# Antibody Fv binding to a helix-hairpin-helix protein

The target is a helix-hairpin-helix DNA-binding motif class 1 domain-containing protein from Pseudomonadota, or possibly one domain of it.

Target sequence: MASTRERASTREKTSTTNKAPTKKTLKAVKVNQATWQELAQSLPGIGEKRARAIVDYRKKNGKFKKADDLLNIPGIGEKILREMKPYLKI

Starting Fv: VH: EVQLVESGGGVVQPGGSLRLSCVASGFTFSKTSMNWVRQAPGKGLEWVAFVGYDGSKKYYAESVRGRFTISRDDSKNTVFLQMDSLRPEDTAIYYCAKQPDLDSDSDSEYYFEHWGQGTLVTVSS VL: QSALTQPASVSGSPGQSITISCTGTSSDNLEYAEFSWYRQHPGEAPKAIIFDDSKRPSGISNRFSGSKFGNTASLTISGLQAEDEADYYCAAFPNIKRILFGGGTKVTVL

Structure prediction before any mutation:
Amino acid sequence: MASTRERASTREKTSTTNKAPTKKTLKAVKVNQATWQELAQSLPGIGEKRARAIVDYRKKNGKFKKADDLLNIPGIGEKILREMKPYLKI
Amino acid sequence: EVQLVESGGGVVQPGGSLRLSCVASGFTFSKTSMNWVRQAPGKGLEWVAFVGYDGSKKYYAESVRGRFTISRDDSKNTVFLQMDSLRPEDTAIYYCAKQPDLDSDSDSEYYFEHWGQGTLVTVSS
Amino acid sequence: QSALTQPASVSGSPGQSITISCTGTSSDNLEYAEFSWYRQHPGEAPKAIIFDDSKRPSGISNRFSGSKFGNTASLTISGLQAEDEADYYCAAFPNIKRILFGGGTKVTVL
Repeated sequence: MASTRERASTREKTSTTNKAPTKKTLKAVKVNQATWQELAQSLPGIGEKRARAIVDYRKKNGKFKKADDLLNIPGIGEKILREMKPYLKI
Repeated sequence: EVQLVESGGGVVQPGGSLRLSCVASGFTFSKTSMNWVRQAPGKGLEWVAFVGYDGSKKYYAESVRGRFTISRDDSKNTVFLQMDSLRPEDTAIYYCAKQPDLDSDSDSEYYFEHWGQGTLVTVSS
Repeated sequence: QSALTQPASVSGSPGQSITISCTGTSSDNLEYAEFSWYRQHPGEAPKAIIFDDSKRPSGISNRFSGSKFGNTASLTISGLQAEDEADYYCAAFPNIKRILFGGGTKVTVL
């Protein structure tokens, strides 16, 4: 029964049809190591779609070297980048 | 009431130059990224150039790279398009368009929220 | 390079629903891209009617709805009216450096 908390957490994350209804926990995240779930949980303006885009981009193109590299991610523009910068660890 | 008013269009020979202006009002210009989009007569929309809200990022369509320069002057609430080495295929109505500003409640930045009326550029001999 | 493909024209009768497709290639990150739609009446500037795939700007009738699946965005106009006769363009932003437009769709109301 060691996985009960993970199942409940996973179910909550997969239940939404648009924006996640849960309160986002904004905390610093290592963008080159984090899972898409950790990115979505930690970064303002970043839901599942944008978080998956970040992970897929780094798999294809290699590690991010600076915050501005995230502008290559669909849906991440100047506003979202400015808001999430305090929570990025490169 | 957001307004975007383009000017500076006209008739010019191939190889010539024109400078377009777009004067903005009704929103916080210094927090707003700006674009030029053109439409050749009877044709569709083509993105031309982007300048970021703080002026640090400028991007161009490949068809105009090296010939066109976008700039902004926040003291005049104006975005410019300097067009050099003009070609007949540059003939179009040029629209100024704004993206949502940094203070928008929406996380979506990627659409042209408001458009000007356009200014006509004709390149012919 | 990749372009967004729209039908050249779509027609419908008053009161019907029509759907306009907008399809990109897999060469860009369009699976994750946000799509927007613009209406242009003859002689007028384009006007945003859909952004972020399915959201409507203030003042746009709920007769306009948008959706996306994979690399294909769709605009649906329900309750078709004469004023809906216009050109419609989709757009997508693969990233900050590139904005793609579809070729446009002429909507005719019969």

The site centers on a target loop, Ile73 to Gly77, and the helix that follows from Glu78. Asp68, Leu71 and Asn72 precede the loop, and another helix contributes Lys49 to Asp56.

Binder residues carry H: for the heavy chain or L: for the light chain, and target residues have no prefix. Numbering is sequential along each chain. All structures and binding outcomes here are computational estimates, and none has been measured. Each variant builds on the current lead, the best design so far.

## CDR-H3 and the light-chain loops

The first variant pairs H:E109K with L:A33L. H:Glu109 hydrogen-bonds to the backbone of Gly77 through Ile80, while L:Ala33 grazes Lys49 and Pro74. Against the starting design, predicted binding is far worse. No reliable pose emerges. Lysine probably suits a helix start poorly, since exposed backbone NH groups favor negative charge, but the leucine may contribute too.

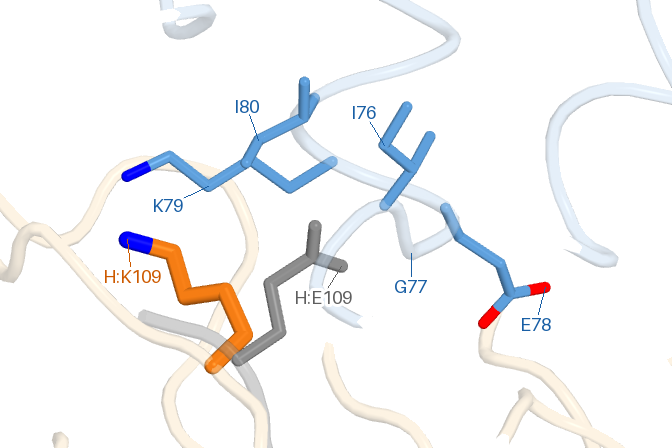
H:E109K laid onto the earlier pose near Ile76 to Ile80, with the old side chain gray, the new one orange and target residues blue. In every panel, a dashed line is a polar contact in that particular model; the text follows the consensus of the predictions, so the two can differ.

Next come L:D53N and L:N95D. L:Asp53 forms a salt bridge with Lys49, and L:Asn95 rests against Asn72. With these changes, modelled binding worsens. L:Asp95 still meets Asn72, but L:Asn53 hardly reaches Lys49. The lost charge pair is the likely cost, though neither change is tested alone.

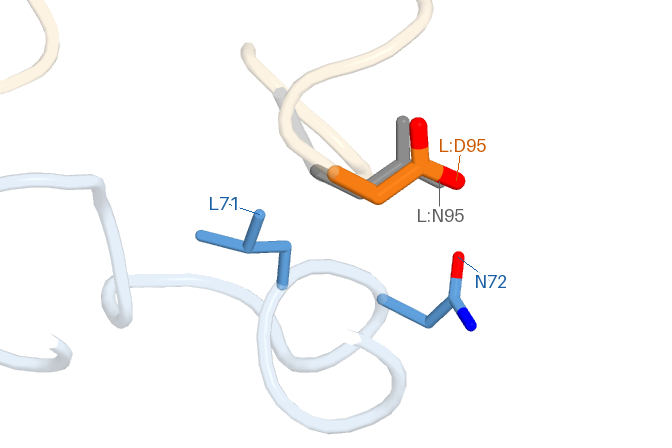
L:N95D beside target Leu71 and Asn72.

H:D101G and L:Y32G remove two side chains. H:Asp101 only brushes Lys79, whereas L:Tyr32 lies against Lys49, Arg52, Ala53, Asp56 and Pro74 and hydrogen-bonds to Asp56. This variant is a weaker predicted binder. L:Gly32 keeps only glancing contacts, so losing the ring probably matters most.

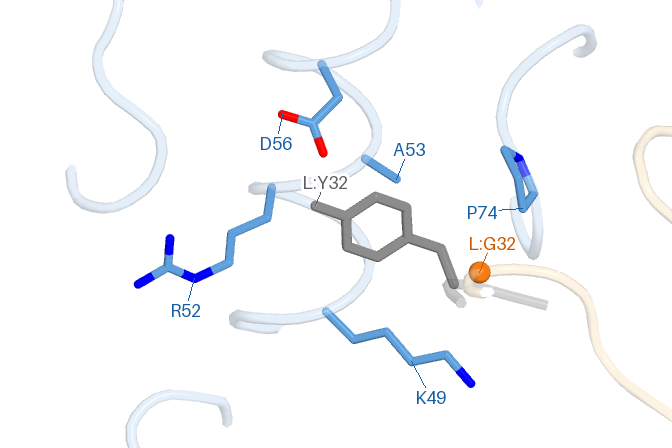
L:Y32G among target Lys49, Arg52, Ala53, Asp56 and Pro74.

L:F93G removes a CDR-L3 ring that scarcely meets Pro74. The change raises predicted affinity and is carried forward. The glycine has no stable target contact, but L:Lys97 gains a hydrogen bond to Asn72, while H:Leu102 loses contact with Arg82. Less bulk may let the loop settle differently.

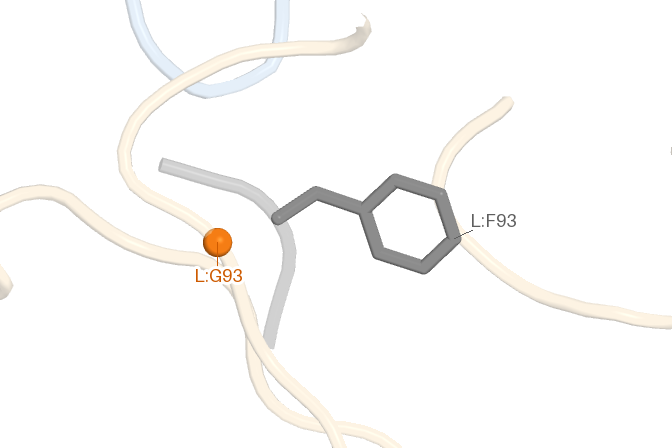
L:F93G, with the old binder laid onto the new pose and no target residue close enough to draw.

## Around the target's glycine loop

H:K57R and H:Y110E come together. H:Lys57 pairs with Asp68 and leans on Leu71, and H:Tyr110 covers Pro74, Gly75 and Ile76. The computed effect on binding is favorable, and both changes join the current lead. H:Arg57 keeps the lysine's contacts and adds a salt bridge to Glu78, while H:Glu110 hydrogen-bonds to the Gly75 backbone. Either could explain the gain, with arginine's broad charged group well suited to spanning two acids.

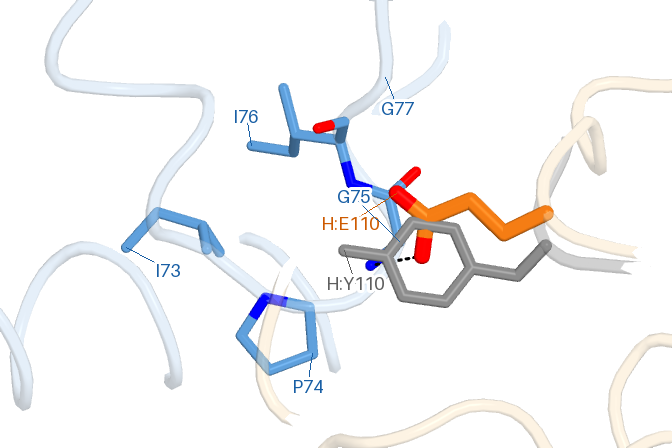
H:Y110E beside the target loop from Ile73 to Gly77.

H:E110L replaces that Gly75 partner, and L:N29E changes a residue just within reach of Lys60. The pair counts as about neutral for predicted binding and is not kept. Leucine still lies against Gly75, and L:Glu29 has no lasting contact. The hydrogen bond to Gly75 therefore appears dispensable.

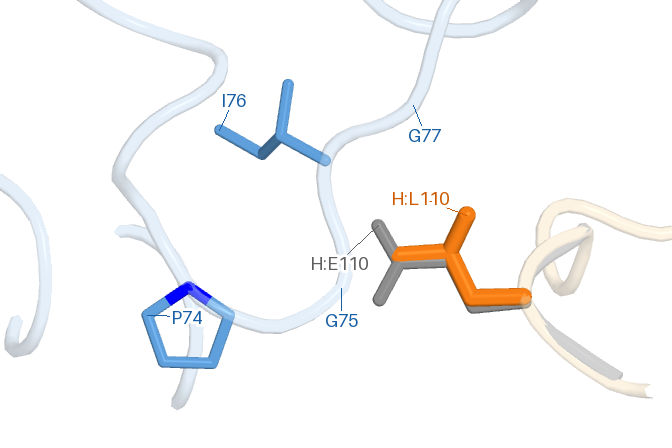
H:E110L beside target Pro74 to Gly77.

L:Y32M puts a flexible chain in place of the ring between Pro74 and the helix bearing Asp56. Compared with the current lead, predicted binding is worse. Methionine contacts only Ala53 and Pro74, and the pose shifts. Hydrophobicity alone seems unable to replace tyrosine's broad face and hydroxyl.

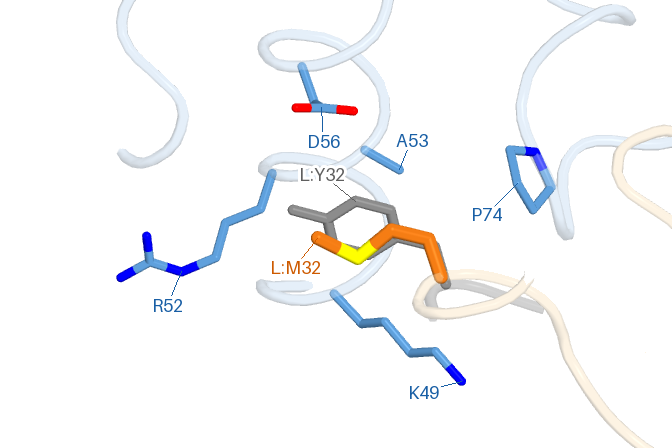
L:Y32M among target Lys49, Arg52, Ala53, Asp56 and Pro74.

L:N95H changes the residue resting on Asn72. Modelled binding roughly holds, and the current lead keeps its asparagine. Histidine makes the same contact, suggesting some latitude in side-chain size here.

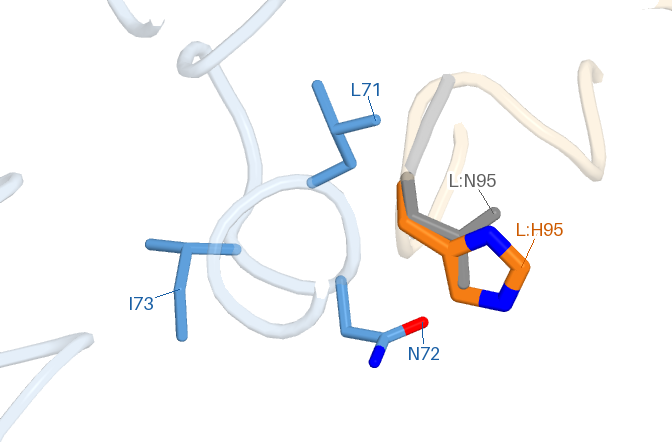
L:N95H beside target Leu71, Asn72 and Ile73.

## The helices flanking the loop

H:Y53R replaces a CDR-H2 tyrosine that lies against Glu78 and makes a backbone hydrogen bond to it. The variant is expected to be a weaker binder. The backbone bond survives, but Glu78 loses its packing with this position and with H:Phe50. The arginine also sits near Arg82, where repulsion probably adds to the cost.

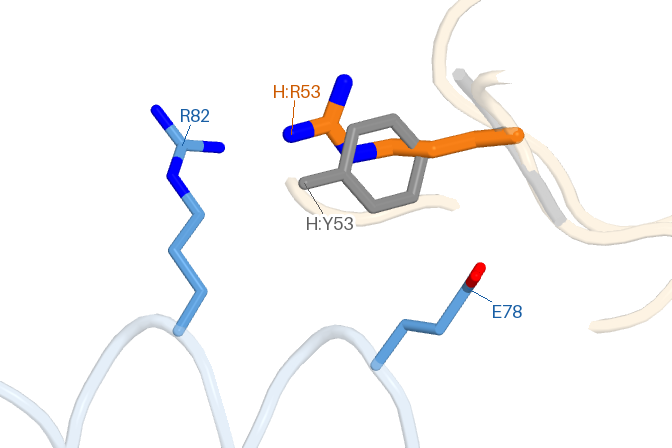
H:Y53R with target Glu78 and Arg82.

L:A33V enlarges a residue whose backbone hydrogen-bonds to Lys49 in the current lead. It lowers predicted affinity. Valine contacts Pro74 instead and the pose shifts, with the bonds from H:Tyr53 to Glu78 and H:Glu109 to Gly77 both lost. A branched side chain may not fit without displacing the target.

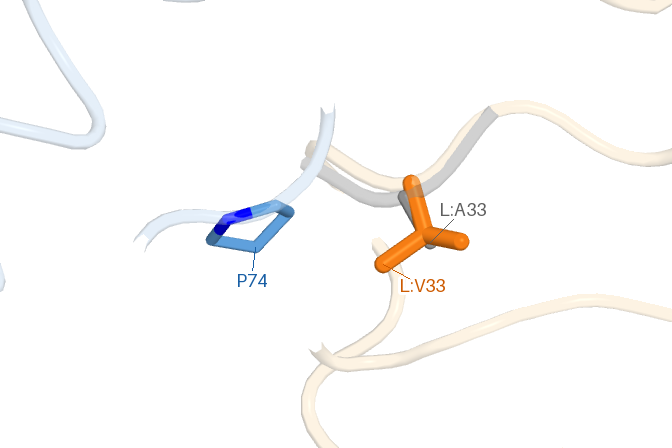
L:A33V beside target Pro74.

H:Y59K is combined with H:E110S. H:Tyr59 skims Leu71, and H:Glu110 bonds to the Gly75 backbone. The predicted effect on binding is strongly detrimental. H:Lys59 has no stable contact, and H:Ser110 only grazes Gly75. These modest losses do not explain so large a drop.

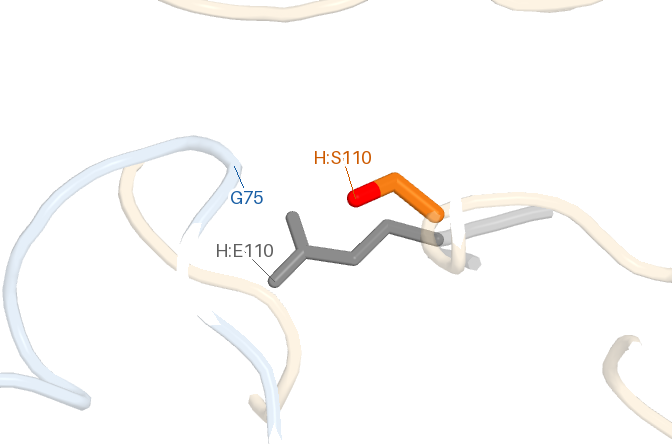
H:E110S near target Gly75, with the old binder laid onto the new pose.

H:S104T and H:D107R alter CDR-H3. The backbone of H:Ser104 bonds to Lys79 and that of H:Asp107 to Arg50, with the aspartate also touching Ile80 and lying near the like-charged Glu83. The pair rates as a loss for predicted binding. Both backbone bonds persist, and H:Arg107 adds a salt bridge to Glu83 and contacts with Pro44 and Gly45, but H:Tyr53 loses its bond to Glu78. The contacts offer no clear explanation, and they show that a new salt bridge guarantees little.

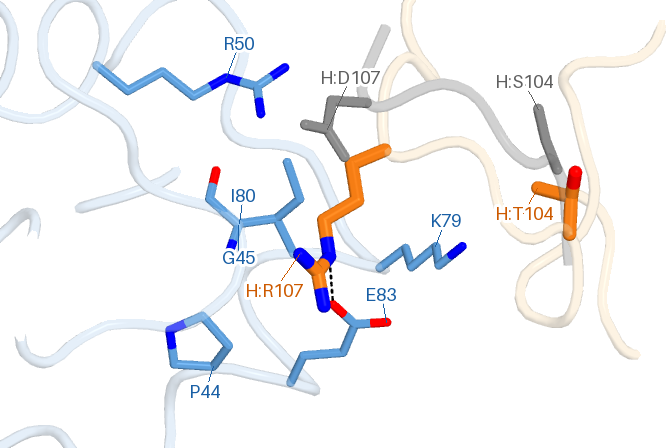
H:D107R and H:S104T with target Pro44, Gly45, Arg50, Lys79, Ile80 and Glu83.

H:E109N puts a shorter, neutral residue where glutamate bonds to the backbone of Gly77 through Ile80. Relative to the current lead, computed binding is worse. Asparagine merely brushes Lys79, and H:Tyr53 and H:Glu110 lose their hydrogen bonds too. This single change supports the idea that the helix start needs glutamate's reach and charge.

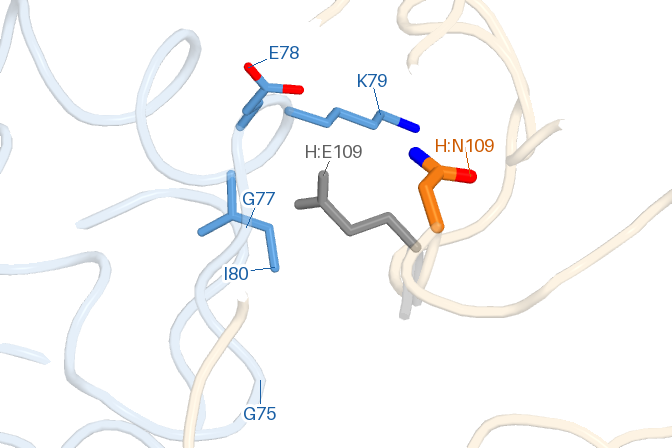
H:E109N with target Gly75 and Gly77 to Ile80.

H:Y53W and H:L102Y enlarge two side chains. H:Tyr53 sits on Glu78, and H:Leu102 on Lys79 and Arg82. The resulting Fv is a weaker binder in the prediction. Tryptophan spreads over all three residues and H:Tyr102 keeps the leucine's contacts, but backbone bonds from heavy position 53 to Glu78 and from H:Asp107 to Arg50 disappear. The added bulk may disturb how the loops sit.

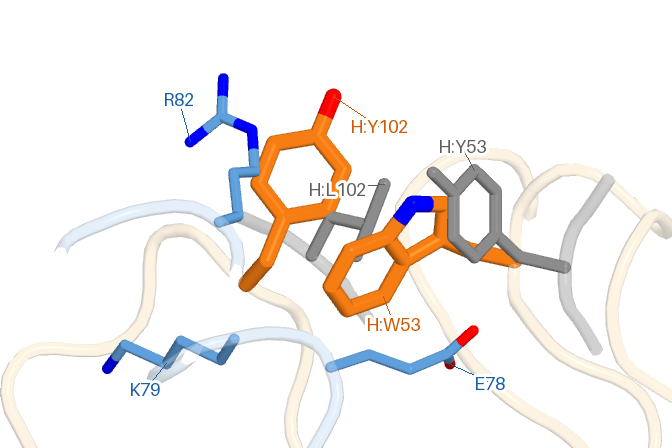
H:Y53W and H:L102Y against target Glu78, Lys79 and Arg82.

## CDR-L1, CDR-L3 and their heavy-chain neighbors

L:Y32Q replaces the ring spanning Lys49 to Asp56 and Pro74, while L:I96P changes a residue nestled against Leu71. Together they sharply lower predicted affinity. Glutamine retains only Ala53 and Pro74, proline contacts Leu71 and Gly77, and Glu78 loses its bonds to H:Ser33 and H:Tyr53. Proline's backbone constraint may compound the loss of the ring.

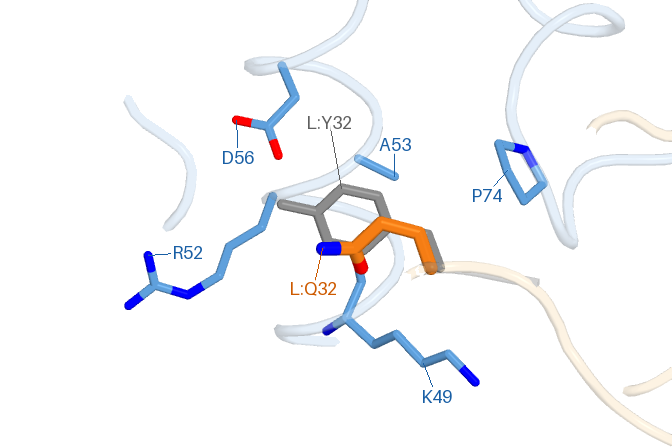
L:Y32Q among target Lys49, Arg52, Ala53, Asp56 and Pro74.

H:S33A is paired with L:P94I. H:Ser33 hydrogen-bonds to Glu78, and L:Pro94 lightly touches Asn72, Ile73 and Pro74. The modelled effect on binding is favorable, and both changes are carried forward. Alanine gives up the hydrogen bond and isoleucine stays peripheral, but L:Ile96 gains a backbone-to-backbone bond with Leu71. Removing proline may free CDR-L3 to make it, although neither change can be credited alone.

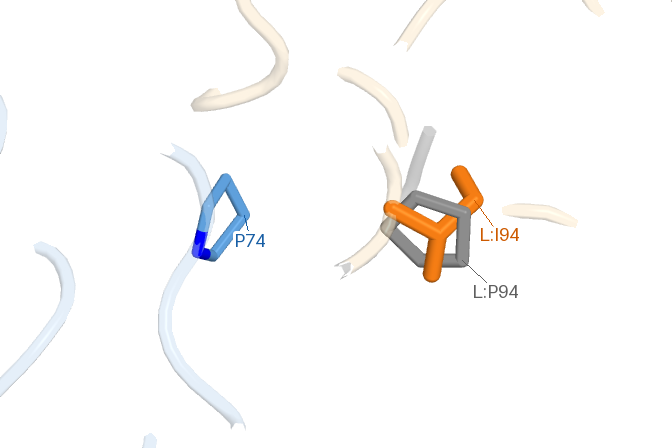
L:P94I near target Pro74.

H:E110Y restores the original residue where glutamate bonds to Gly75, and L:E34G removes the salt-bridge partner of Arg50. This amounts to a large loss in predicted binding. Tyrosine only skims Gly75 and Ile76, glycine has no stable contact, and CDR-H3 loses bonds to Gly77 and Lys79. The missing salt bridge is a plausible cause, but tyrosine may share the blame.

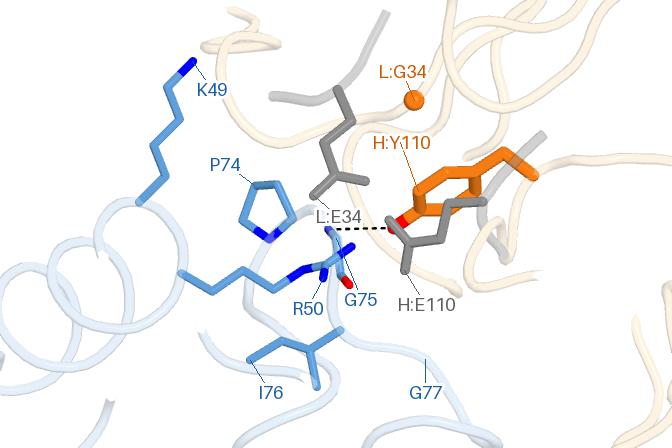
H:E110Y and L:E34G with target Lys49, Arg50 and Pro74 to Gly77.

H:E110D shortens the acid bonded to the Gly75 backbone. Against the current lead, predicted binding is about equivalent, and glutamate stays. Aspartate scarcely reaches Gly75, again suggesting that this bond contributes little.

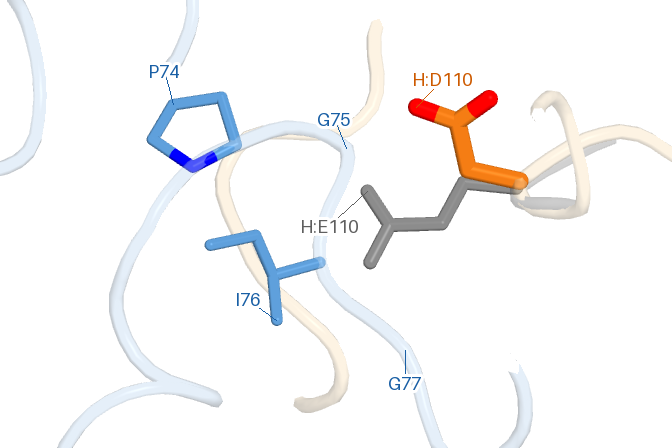
H:E110D beside target Pro74 to Gly77.

## The whole interface

The best design overall carries H:S33A, H:K57R, H:Y110E, L:F93G and L:P94I. It is predicted to bind far better than the start, with a confidently modelled interface.

Final Fv: VH: EVQLVESGGGVVQPGGSLRLSCVASGFTFSKTAMNWVRQAPGKGLEWVAFVGYDGSRKYYAESVRGRFTISRDDSKNTVFLQMDSLRPEDTAIYYCAKQPDLDSDSDSEEYFEHWGQGTLVTVSS VL: QSALTQPASVSGSPGQSITISCTGTSSDNLEYAEFSWYRQHPGEAPKAIIFDDSKRPSGISNRFSGSKFGNTASLTISGLQAEDEADYYCAAGINIKRILFGGGTKVTVL

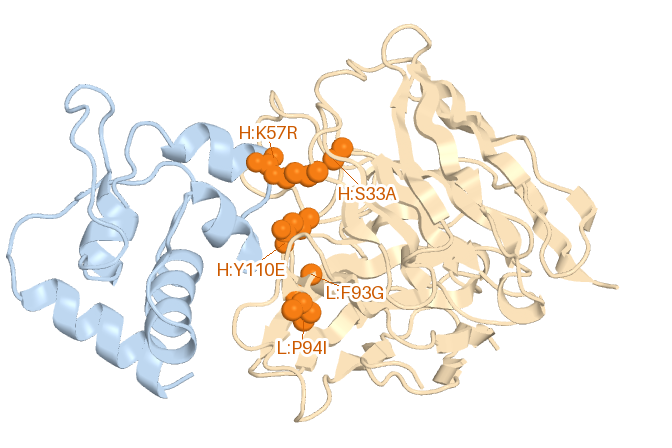
The final complex, with the target pale blue, the binder pale orange and side chains that differ from the start as orange spheres.

The predictions favor two anchors, each supported by a single-change variant. H:Glu109 offers a long acidic side chain to the backbone of Gly77 through Ile80, and L:Tyr32 lays an aromatic ring between Pro74 and the neighboring helix while bonding to Asp56. Single changes also favor H:Tyr53 against Glu78 and a small residue at L:Ala33.

Paired changes give less certain support to acids at L:Glu34 and L:Asp53, facing Arg50 and Lys49, and to H:Arg57 bridging Asp68 and Glu78. In CDR-L3, the predictions prefer L:Gly93 and possibly no proline at light positions 94 and 96, with L:Ile96 against Leu71. Heavy position 110 accepts glutamate, aspartate and apparently leucine, while light position 95 accepts asparagine or histidine.

The predictions argue against replacing either anchor, neutralizing the acids that face Lys49 and Arg50, putting positive charge at heavy position 53 near Arg82, or adding bulk where the binder's backbone already bonds to the target.